# Substitutions in a minibinder against a bacterial URO-D domain protein

A bulky tryptophan on one of the target's helices marked the site, which also took in nonpolar helical side chains and loops rich in aromatic and charged residues. The target was a bacterial uroporphyrinogen decarboxylase (URO-D) domain-containing protein, and the binder was an 87-residue minibinder with three strands and two helices. All structures and binding effects here were model predictions, and experiments might show something different.

Target sequence: MAHNDSMTTHERFSRMYAHQEADRIPVIDSPWGATIERWQREGLPRGVSFVDYFDLDKIAHIGVDNSPQYPEQVLEETEDYVINTTRWGATLKNWKHIASTPEFMRFKINSPDAWRDAKALMTPTADRIPWQHLKSNYGRWRAEGAWIEAGLWFGFDVTHSWTVGTERLLIALIENPEWCSDMFNHFLDVNIALLDQVWDAGYTFDAVNLPDDMGYKHNQFFSLRTYRNLIKPVHKRAVDWAHAKGVKVRLHSCGDVNPFIPEFIDIGIDALNPLEVKAGMDPSAIKRAYGDKLVLHGGINAVLWDDKECIEEEMRRVIPIVKENGGYIFSSDHSVPSSVSLENFRTITTLAKSLGRY

Starting binder: MFYFFFGGFYIYFGDNGDLYFEYFDSDDYDDELFETLKRLKKNVEKRIKKYSKNSGSEESLEKLKFFEELRERVQKIIKDYEEENDN

Structure prediction before any mutation:
């Protein structure tokens, strides 16, 4: 007999992480801000979330501040851009009228000595936790049956992007590996000390989101040997901490991470997203190779989403394969770009629910 | 709409006060990452030159091999970007 959509998001996600069938696969996504603005011009009512409007699965997020907490200042603002300092010590330039990543102009933490000074500021104090936000919202999240994820931002990603810079870190991996290891582990130490306070206060969570972008288009930033020596041990510590609480671990890594997948499984990573198709990730192939050990999230090529016929054909090809025996969460392979209309997104998410029924 | 960046994501508040996440594919980082990789290539070439001159120690040989491998990786990424963006 056909299942209906009576399960909560929490029930669906729990089944996916257990590699069991649910009523249907979960359906979620993350549109760009510009995409939301487009959808509002096309009929999305203001004051209504796209999650509610499309009846998507509900994710709640718990974030904590493991940064040095440097003062934040706007240094320059024009009609076209803003230059500001961040609590991480990076100085950013953001363009106001273009959907793009920030330009990282300079980094305060540019040496082991600067890192020592930053560490002295990184005490896991309670003011780093959004207690009022948690108090105001946590009960609703549980009553709605949301899947609750806490952020774990440490390792290669925060260090190269926001702390010391990509060029500096990639060179340091071999020239100063002890400094790299100290930074990777310390960001983790502060993050878990804060999340332990959140947990002990009764604001439990179901999973952690572990963003650590290690891949690039058809390549990786560093070798498997470097991963095994400097990054994998830190990822293992995070997984062990989460699993000790019964909490799942979802690794978010853009780009081509195919060679690293066996290492992720070896340390107990429960889920991988976003499975970026044009970077070389093939969700069907990954499902066939690893689907009994790894939950797949995403992998639906967002480049196609402005073409209804193309995206429908792709979904009919991929979803039946990746949903098999549970362990799949529907999402695009990157945030939904503003080329995707409100009408197309409704068609896509409706089809995903239909194809995703068990 | 308010934006901030966390864990490779832009995070913003919707009209209803809920938090939303956005992230870009690998191509959306192109210009800044590409310029960073070009600077990195120059510095990697300097390291290769340095450790080639001092190749008598096992430590120097290990670093030389690391930087030669990194150069190949960076060169390929740069070449792929230049070919893709010349269209």
């Amino acid at each position: 007999m056909a299942h209906n959509d009576s399960m909560t998001t929490h029930e669906r996600f729990s089944r996916m992480y257990a590699h069991q069938e649910a009523d249907r696969i979960p359906v979620i996504d993350s549109p760009w801000g510009a995409t939301i603005e487009r959808w509002q011009r096309e009929g999305l009512p203001r004051g209504v979330s796209f999650v509610d409007y499309f009846d998507l699965d509900k994710i709640a997020h718990i974030g904590v501040d493991n940064s040095p907490q440097y003062p934040e200042q706007v240094l320059e603002e024009t009609e076209d851009y803003v230059i500001n300092t961040t609590r991480w010590g990076a100085t950013l330039k953001n363009w106001k009228h273009i959907a793009s990543t920030p330009e990282f102009m300079r980094f305060k933490i540019n040496s082991p000595d600067a890192w020592r000074d930053a560490k002295a500021l990184m005490t896991p104090t309670a003011d780093r936790i959004p207690w009022q936000h948690l108090k105001s919202n946590y009960g609703r999240w549980r009553a709605e049956g949301a899947w609750i994820e806490a952020g774990l931002w440490f390792g290669f990603d925060v260090t190269h992007s926001w702390t010391v810079g990509t060029e500096r870190l990639l060179i340091a991996l071999i020239e100063n590996p002890e400094w790299c290891s100290d930074m990777f582990n310390h960001f983790l130490d502060v993050n878990i000390a804060l999340l332990d306070q959140v947990w002990d206060a009764g604001y439990t969570f179901d999973a952690v989101n572990l963003p650590d972008d290690m891949g690039y288009k058809h390549n990786q930033f560093f070798s498997l040997r470097t991963y095994r020596n400097l990054i994998k041990p830190v990822h293992k510590r995070a997984v062990d901490w989460a699993h000790a609480k019964g909490v799942k671990v979802r690794l978010h890594s853009c780009g081509d991470v195919n060679p690293f997948i066996p290492e992720f499984i070896d340390i107990g990573i429960d889920a991988l997203n976003p499975l970026e198709v044009k970077a070389g990730m093939d969700p069907s192939a990954i499902k066939r190779a690893y689907g009994d050990k790894l939950v797949l999230h995403g992998g639906i090529n967002a480049v196609l989403w402005d073409d209804k016929e193309c995206i429908e054909e792709e979904m009919r090809r991929v979803i039946p394969i990746v949903k098999e025996n549970g362990g799949y969460i529907f999402s695009s392979d990157h945030s939904v770009p503003s080329s995707v209309s409100l009408e197309n997104f409704r068609t896509i998410t409706t089809l995903a629910k239909s194809l995703g029924r068990y | 709409m308010f934006y901030f960046f966390f864990g490779g994501f832009y995070i913003y508040f919707g009209d209803n006060g809920d938090l939303y996440f956005e992230y870009f594919d690998s191509d959306d980082y192109d210009d800044e990452l590409f310029e960073t990789l070009k600077r990195l290539k120059k510095n990697v070439e300097k390291r290769i030159k340095k450790y080639s001159k001092n190749s008598g120690s096992e430590e120097s040989l290990e670093k030389l091999k690391f930087f030669e491998e990194l150069r190949e990786r960076v060169q390929k990424i740069i070449k792929d970007y230049e070919e893709e963006n010349d269209n």

Each variant was made from the incumbent, the best design up to that point, and compared with it. Substitutions were always in the binder.

## 1. Phe5 to Tyr, Asn16 to Glu, Leu40 to Ile

Phe5 lay against the target's Pro102 and Trp162, Asn16 against its Gly47 and Ser49, and Leu40 against its Glu167, Leu170 and Ile171. Predicted binding was unchanged, and the starting design remained the incumbent. Tyr5 kept the same partners, Glu16 only grazed Gly47, and Ile40 met Thr166 and Glu167, losing the nonpolar pair. Gains and losses may have cancelled.

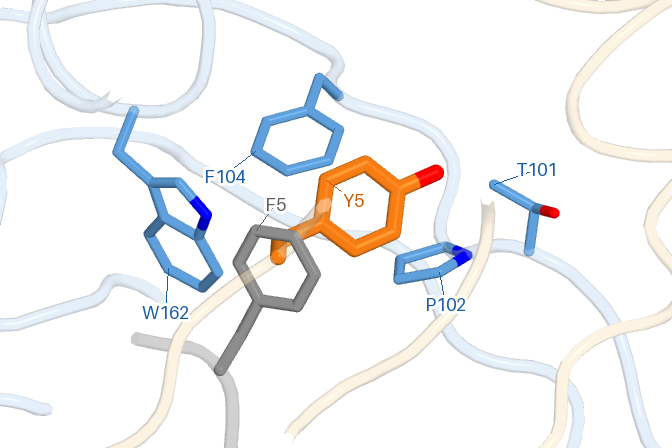
Phe5 to Tyr near target Pro102 and Trp162, the old binder overlaid on the new pose, with the old side chain gray, the new one orange and target residues blue. In every panel, a dashed line is a polar contact in that particular model; the description keeps to bonds found in a majority of the models.

## 2. Asp18 to Asn, Tyr20 to Phe, Leu33 to Ile

Asp18 brushed the target's Ser49, Tyr20 rested on its Phe50, and Leu33 met its Tyr216 and Phe221. The set was predicted to be tolerated, but was not kept. Asn18 grazed target His133, Phe20 had no lasting partner, and Ile33 retained only Tyr216. A new salt bridge from binder Asp30 to target Lys217 perhaps offset the lost packing.

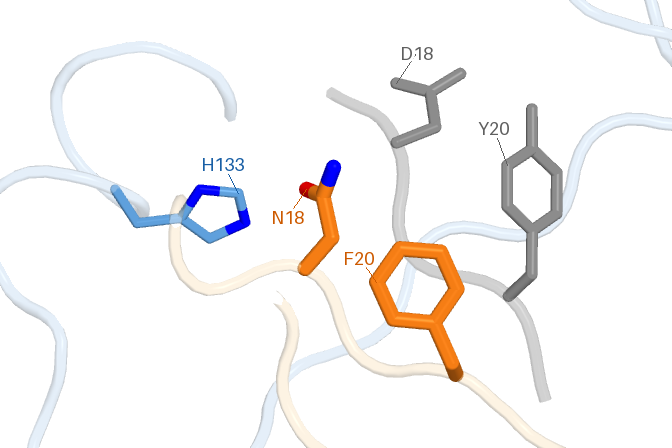
Asp18 to Asn and Tyr20 to Phe with target His133, the old binder overlaid on the new pose.

## 3. Glu32 to Asp

Glu32, on the first helix, touched the target's Glu103, putting like charges close together. The modelled interface held level, and the incumbent stayed. Asp32 still touched Glu103. The shorter side chain seemed to ease the close approach of charges, but it remained an acid beside an acid.

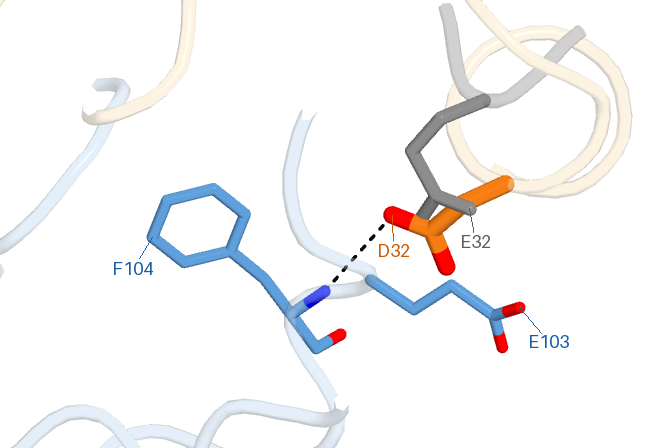
Glu32 to Asp beside target Glu103 and Phe104.

## 4. Phe6 to His, Glu22 to Lys, Leu33 to Phe

Phe6 contacted the target's Gly151 and Trp153. Glu22 lay on target Trp32 and hydrogen-bonded to the Gly33 backbone, while Leu33 met target Tyr216 and Phe221. Predicted affinity was about the same, so nothing was carried forward. In a shifted pose, His6 reached Trp153, Pro211 and His252, Phe33 added Thr166, and Lys22 had no stable contact. The contacts of Glu22 appeared dispensable in this setting.

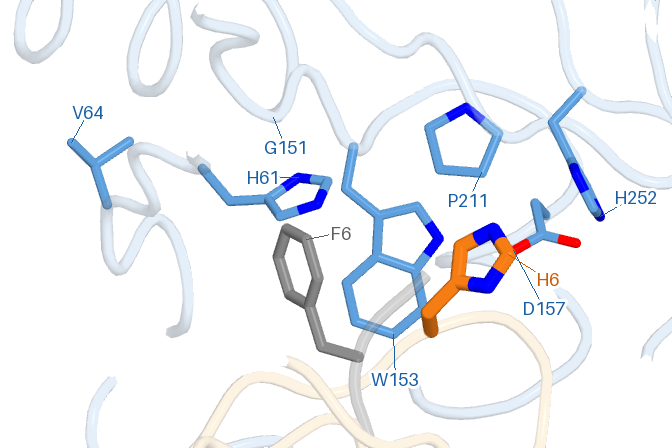
Phe6 to His among target residues including Trp153, Pro211 and His252.

## 5. Glu22 to Lys, Arg47 to Ala, Tyr51 to Glu

Glu22 touched the target's Trp32 and Gly33. Arg47 lay along target Ile171 and formed a salt bridge with Glu175, to which Tyr51 also hydrogen-bonded. The modelled interface deteriorated, and the variant was dropped. The pose moved, and none of the new residues held the target. Since Lys22 had been tolerated in variant 4, the likelier cost was removing these partners of Glu175 while introducing an acid nearby.

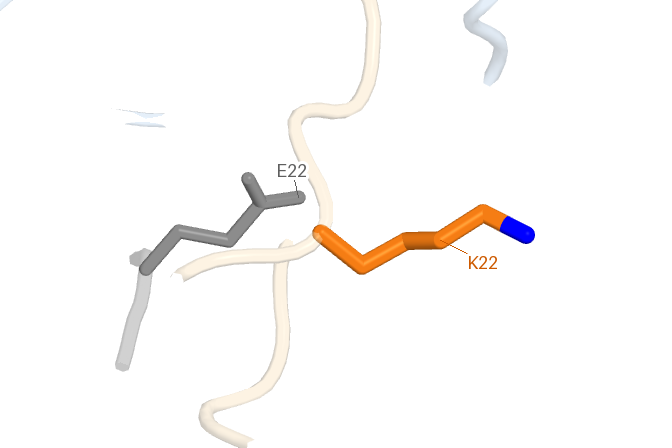
Glu22 to Lys, the old binder overlaid on the new pose, with no target residue close enough to draw.

## 6. Tyr51 to Trp

Tyr51 offered its hydroxyl in a hydrogen bond to the target's Glu175. Replacing it left predicted binding unchanged and the incumbent in place. Trp51 only skimmed Glu175, so that bond seemed expendable. This pointed toward the loss of Arg47, or the added acid, as the trouble in variant 5.

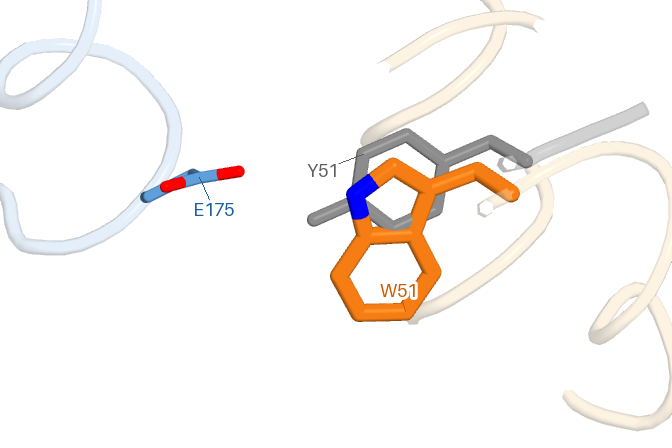
Tyr51 to Trp beside target Glu175.

## 7. Met1 to Ser, Phe6 to Tyr, Thr36 to Asn, Phe67 to Asn

Met1 had no regular partner, Phe6 met the target's Gly151 and Trp153, and Thr36 grazed its Thr166 and Glu167. Phe67, on the second helix, covered target Ile171, Ile174 and Glu175. This variant was far less likely to bind, by the model, and was discarded. It could not be placed reliably on the target. Exchanging Phe67 for a small polar residue over the isoleucines was a plausible cause, though it was not tested alone.

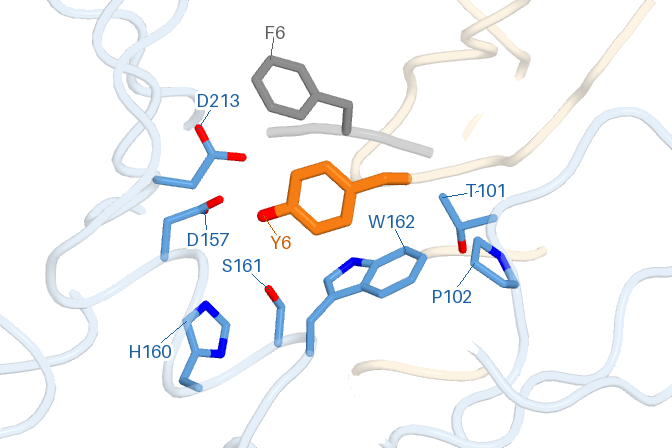
Phe6 to Tyr, the variant overlaid on the earlier pose, near target residues including Pro102, Asp157 and Trp162.

## 8. Phe5 to Tyr

Phe5, on the first strand, sat against the target's Pro102 and Trp162. On its own, the substitution was predicted to be advantageous, and this variant became the incumbent. Tyr5 kept both partners and showed no new hydrogen bond, so the contacts did not explain the gain. The accompanying substitutions had probably masked it in variant 1.

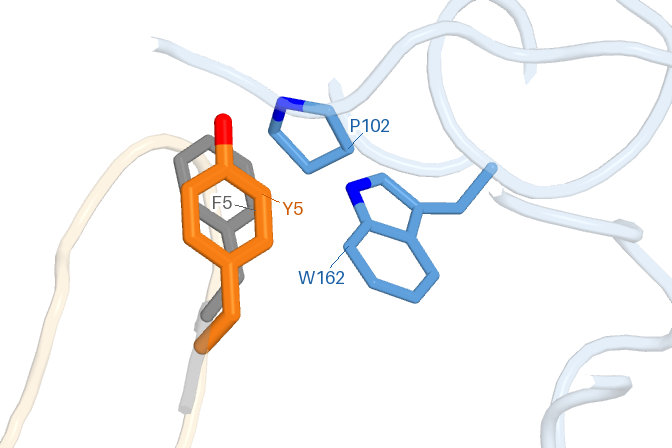
Phe5 to Tyr against target Pro102 and Trp162.

## 9. Gly17 to Glu, Leu19 to Gln, Lys63 to Asn, Glu84 to Asp

Gly17 had no persistent contact, Leu19 touched the target's His61, Lys63 touched its Ile174, and Glu84 paired with its Lys217. Predicted affinity was similar, and the set was not kept. Glu17 gained a salt bridge to target Arg140 and a hydrogen bond to Trp141, and Gln19 hydrogen-bonded to His61. Asn63 and Asp84 retained the old partners. The added polar bonds may only have repaid the cost of displacing water.

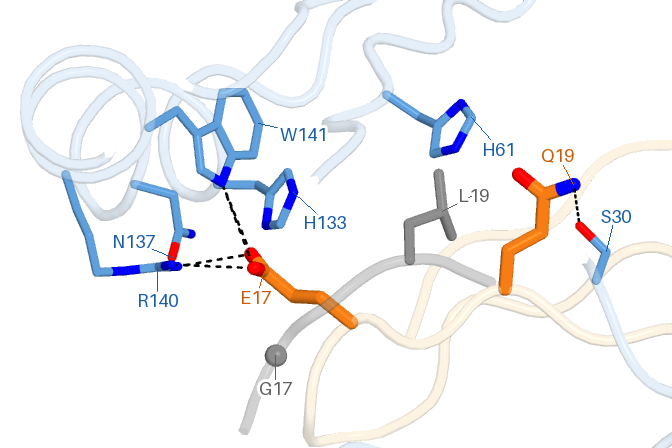
Leu19 to Gln and Gly17 to Glu near target His61, Arg140 and Trp141, the old binder overlaid on the new pose.

## 10. Leu40 to Arg

Leu40 nestled against the target's Glu167, Leu170 and Ile171. The substitution was predicted to be severely damaging and was rejected. No dependable pose emerged. Although Glu167 offered an opposite charge, a long, charged side chain probably fitted poorly against Leu170 and Ile171, whereas the compact, nonpolar isoleucine had been tolerated in variant 1.

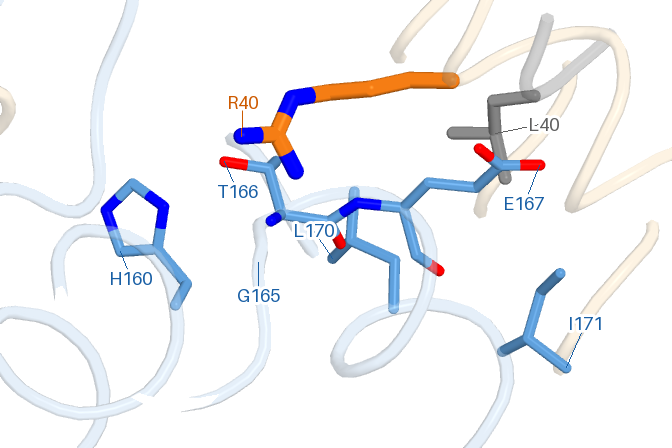
Leu40 to Arg, the variant overlaid on the earlier pose, near target Glu167, Leu170 and Ile171.

## 11. Phe24 to Tyr, Glu32 to Gln, Phe66 to Trp, Ile77 to Glu

Phe24 touched the target's Trp32 and Thr101, and Glu32 now hydrogen-bonded to its Phe104 backbone. Phe66 met target Ile174 and Arg225, and Ile77 met target Tyr216 and Asn219. The modelled interface improved, and all four were carried forward.

Tyr24 lay on Thr101 and Pro102, while Gln32 bonded to the Thr101 backbone and touched Glu103. Trp66 kept the old partners, and Glu77 hydrogen-bonded to target His218 and Asn219 while still meeting Tyr216. Removing the charge beside Glu103 and bonding to the Tyr216 loop could each have helped, but neither was isolated.

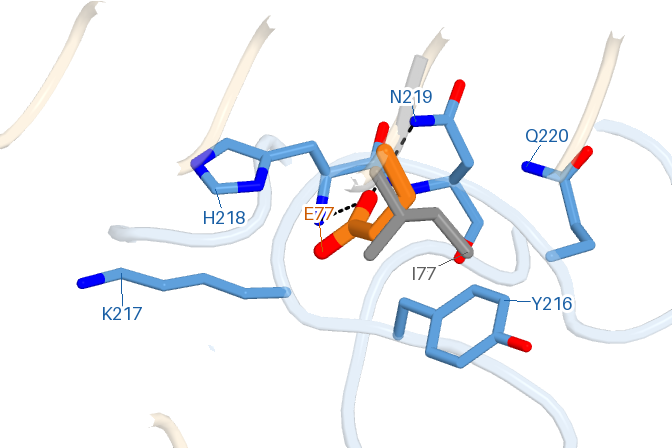
Ile77 to Glu beside target Tyr216, His218 and Asn219.

## 12. Ser26 to Pro, Leu33 to Met, Glu77 to Phe

Ser26 had no sustained contact by this stage, and Leu33 lay against the target's Tyr216 and Phe221. Glu77 touched Tyr216 and bonded to target His218 and Asn219. Predicted affinity was higher, making this the new incumbent.

Pro26 stayed clear of the target, and Met33 kept both aromatic partners. Phe77 gave up the hydrogen bonds and rested on Tyr216 and Asn219, suggesting that packing could stand in for them. Elsewhere, binder Phe21 gained a backbone hydrogen bond with target Pro31 and a contact with Trp32. No single substitution could be credited.

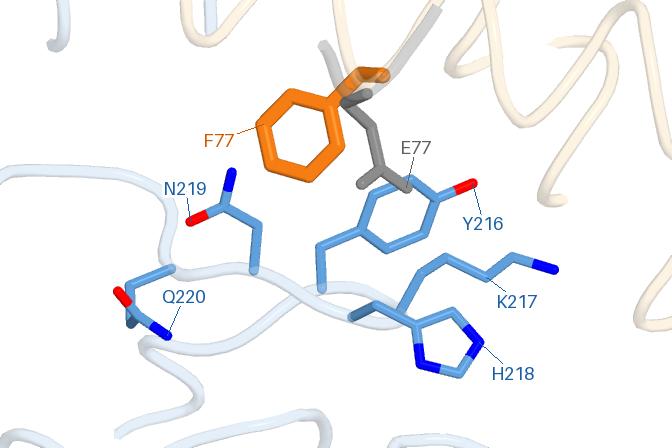
Glu77 to Phe beside target Tyr216 and Asn219.

## 13. Phe6 to Leu, Asp18 to Glu, Trp66 to Gln

Phe6 now met the target's Pro211 and His252, Asp18 hydrogen-bonded to its Ser49 and touched Phe50, and Trp66 spanned its Ile174 and Arg225. The variant was about as likely to bind, by the model, and the incumbent was retained. Leu6 kept only Pro211, Glu18 only Ser49, and Gln66 only Ile174. Large rings at positions 6 and 66 therefore seemed optional.

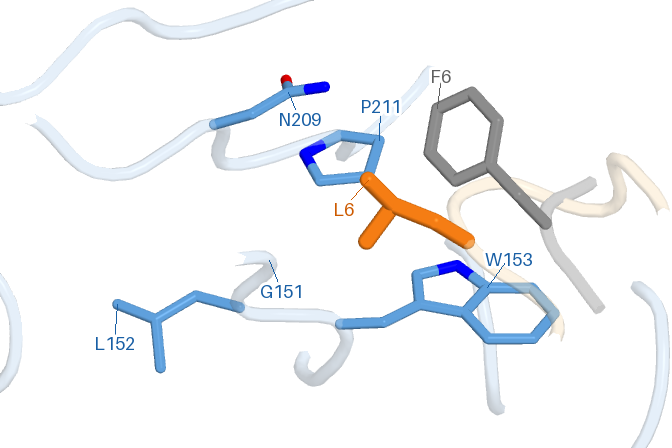
Phe6 to Leu near target Trp153 and Pro211, the old binder overlaid on the new pose.

## 14. Phe2 to Met, Leu40 to Lys, Arg73 to Met

Phe2 touched the target's Gly63, and Leu40 its Glu167, Leu170 and Ile171. Arg73 hydrogen-bonded to target Asn219 and the Gln220 backbone while lying along Phe221 and Phe222. Predicted binding was sharply reduced, and the variant was dropped. Met2 moved to target Pro130, Lys40 kept only Glu167, and Met73 retained the phenylalanines but no hydrogen bonds. A positive charge at position 40 was the leading suspect, given variant 10, although losing Arg73 may have contributed.

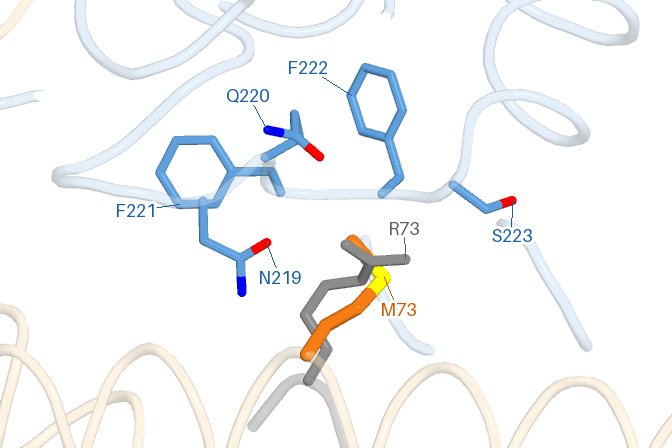
Arg73 to Met beside target Asn219, Gln220, Phe221 and Phe222.

## What the predictions favored

Variant 12 was the best design overall, with a confidently modelled interface and predicted binding far better than at the start. It carried Tyr5, Tyr24, Pro26, Gln32, Met33, Trp66 and Phe77.

Final binder: MFYFYFGGFYIYFGDNGDLYFEYYDPDDYDDQMFETLKRLKKNVEKRIKKYSKNSGSEESLEKLKWFEELRERVQKFIKDYEEENDN

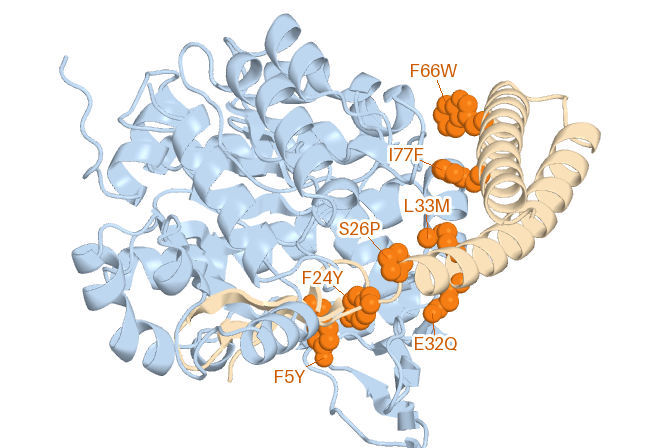
The final complex, with the target pale blue, the binder pale orange and side chains that differ from the start as orange spheres.

The predictions favored nonpolar cover over the target's Leu170, Ile171 and Ile174, supplied by binder Leu40, Phe67 and Leu70. Binder Arg39 and Arg47 flanked this patch, pairing with target Glu167 and Glu175. Tyrosine was preferred to phenylalanine at binder position 5, against target Trp162.

Along the target's loop from Tyr216 to Phe222, the best design used a hydrophobic side chain at position 33, arginine at 73 and phenylalanine at 77, with neutral Gln32 facing target Glu103 elsewhere. These choices rested on combined substitutions. Binder positions 6, 18, 51 and 66 accepted some variation, and extra polar bonds did not reliably help.

The clearest thing to avoid was a long, positively charged side chain at position 40. With less certainty, the predictions also argued against a small polar residue at 67 and against removing Arg47 or Arg73.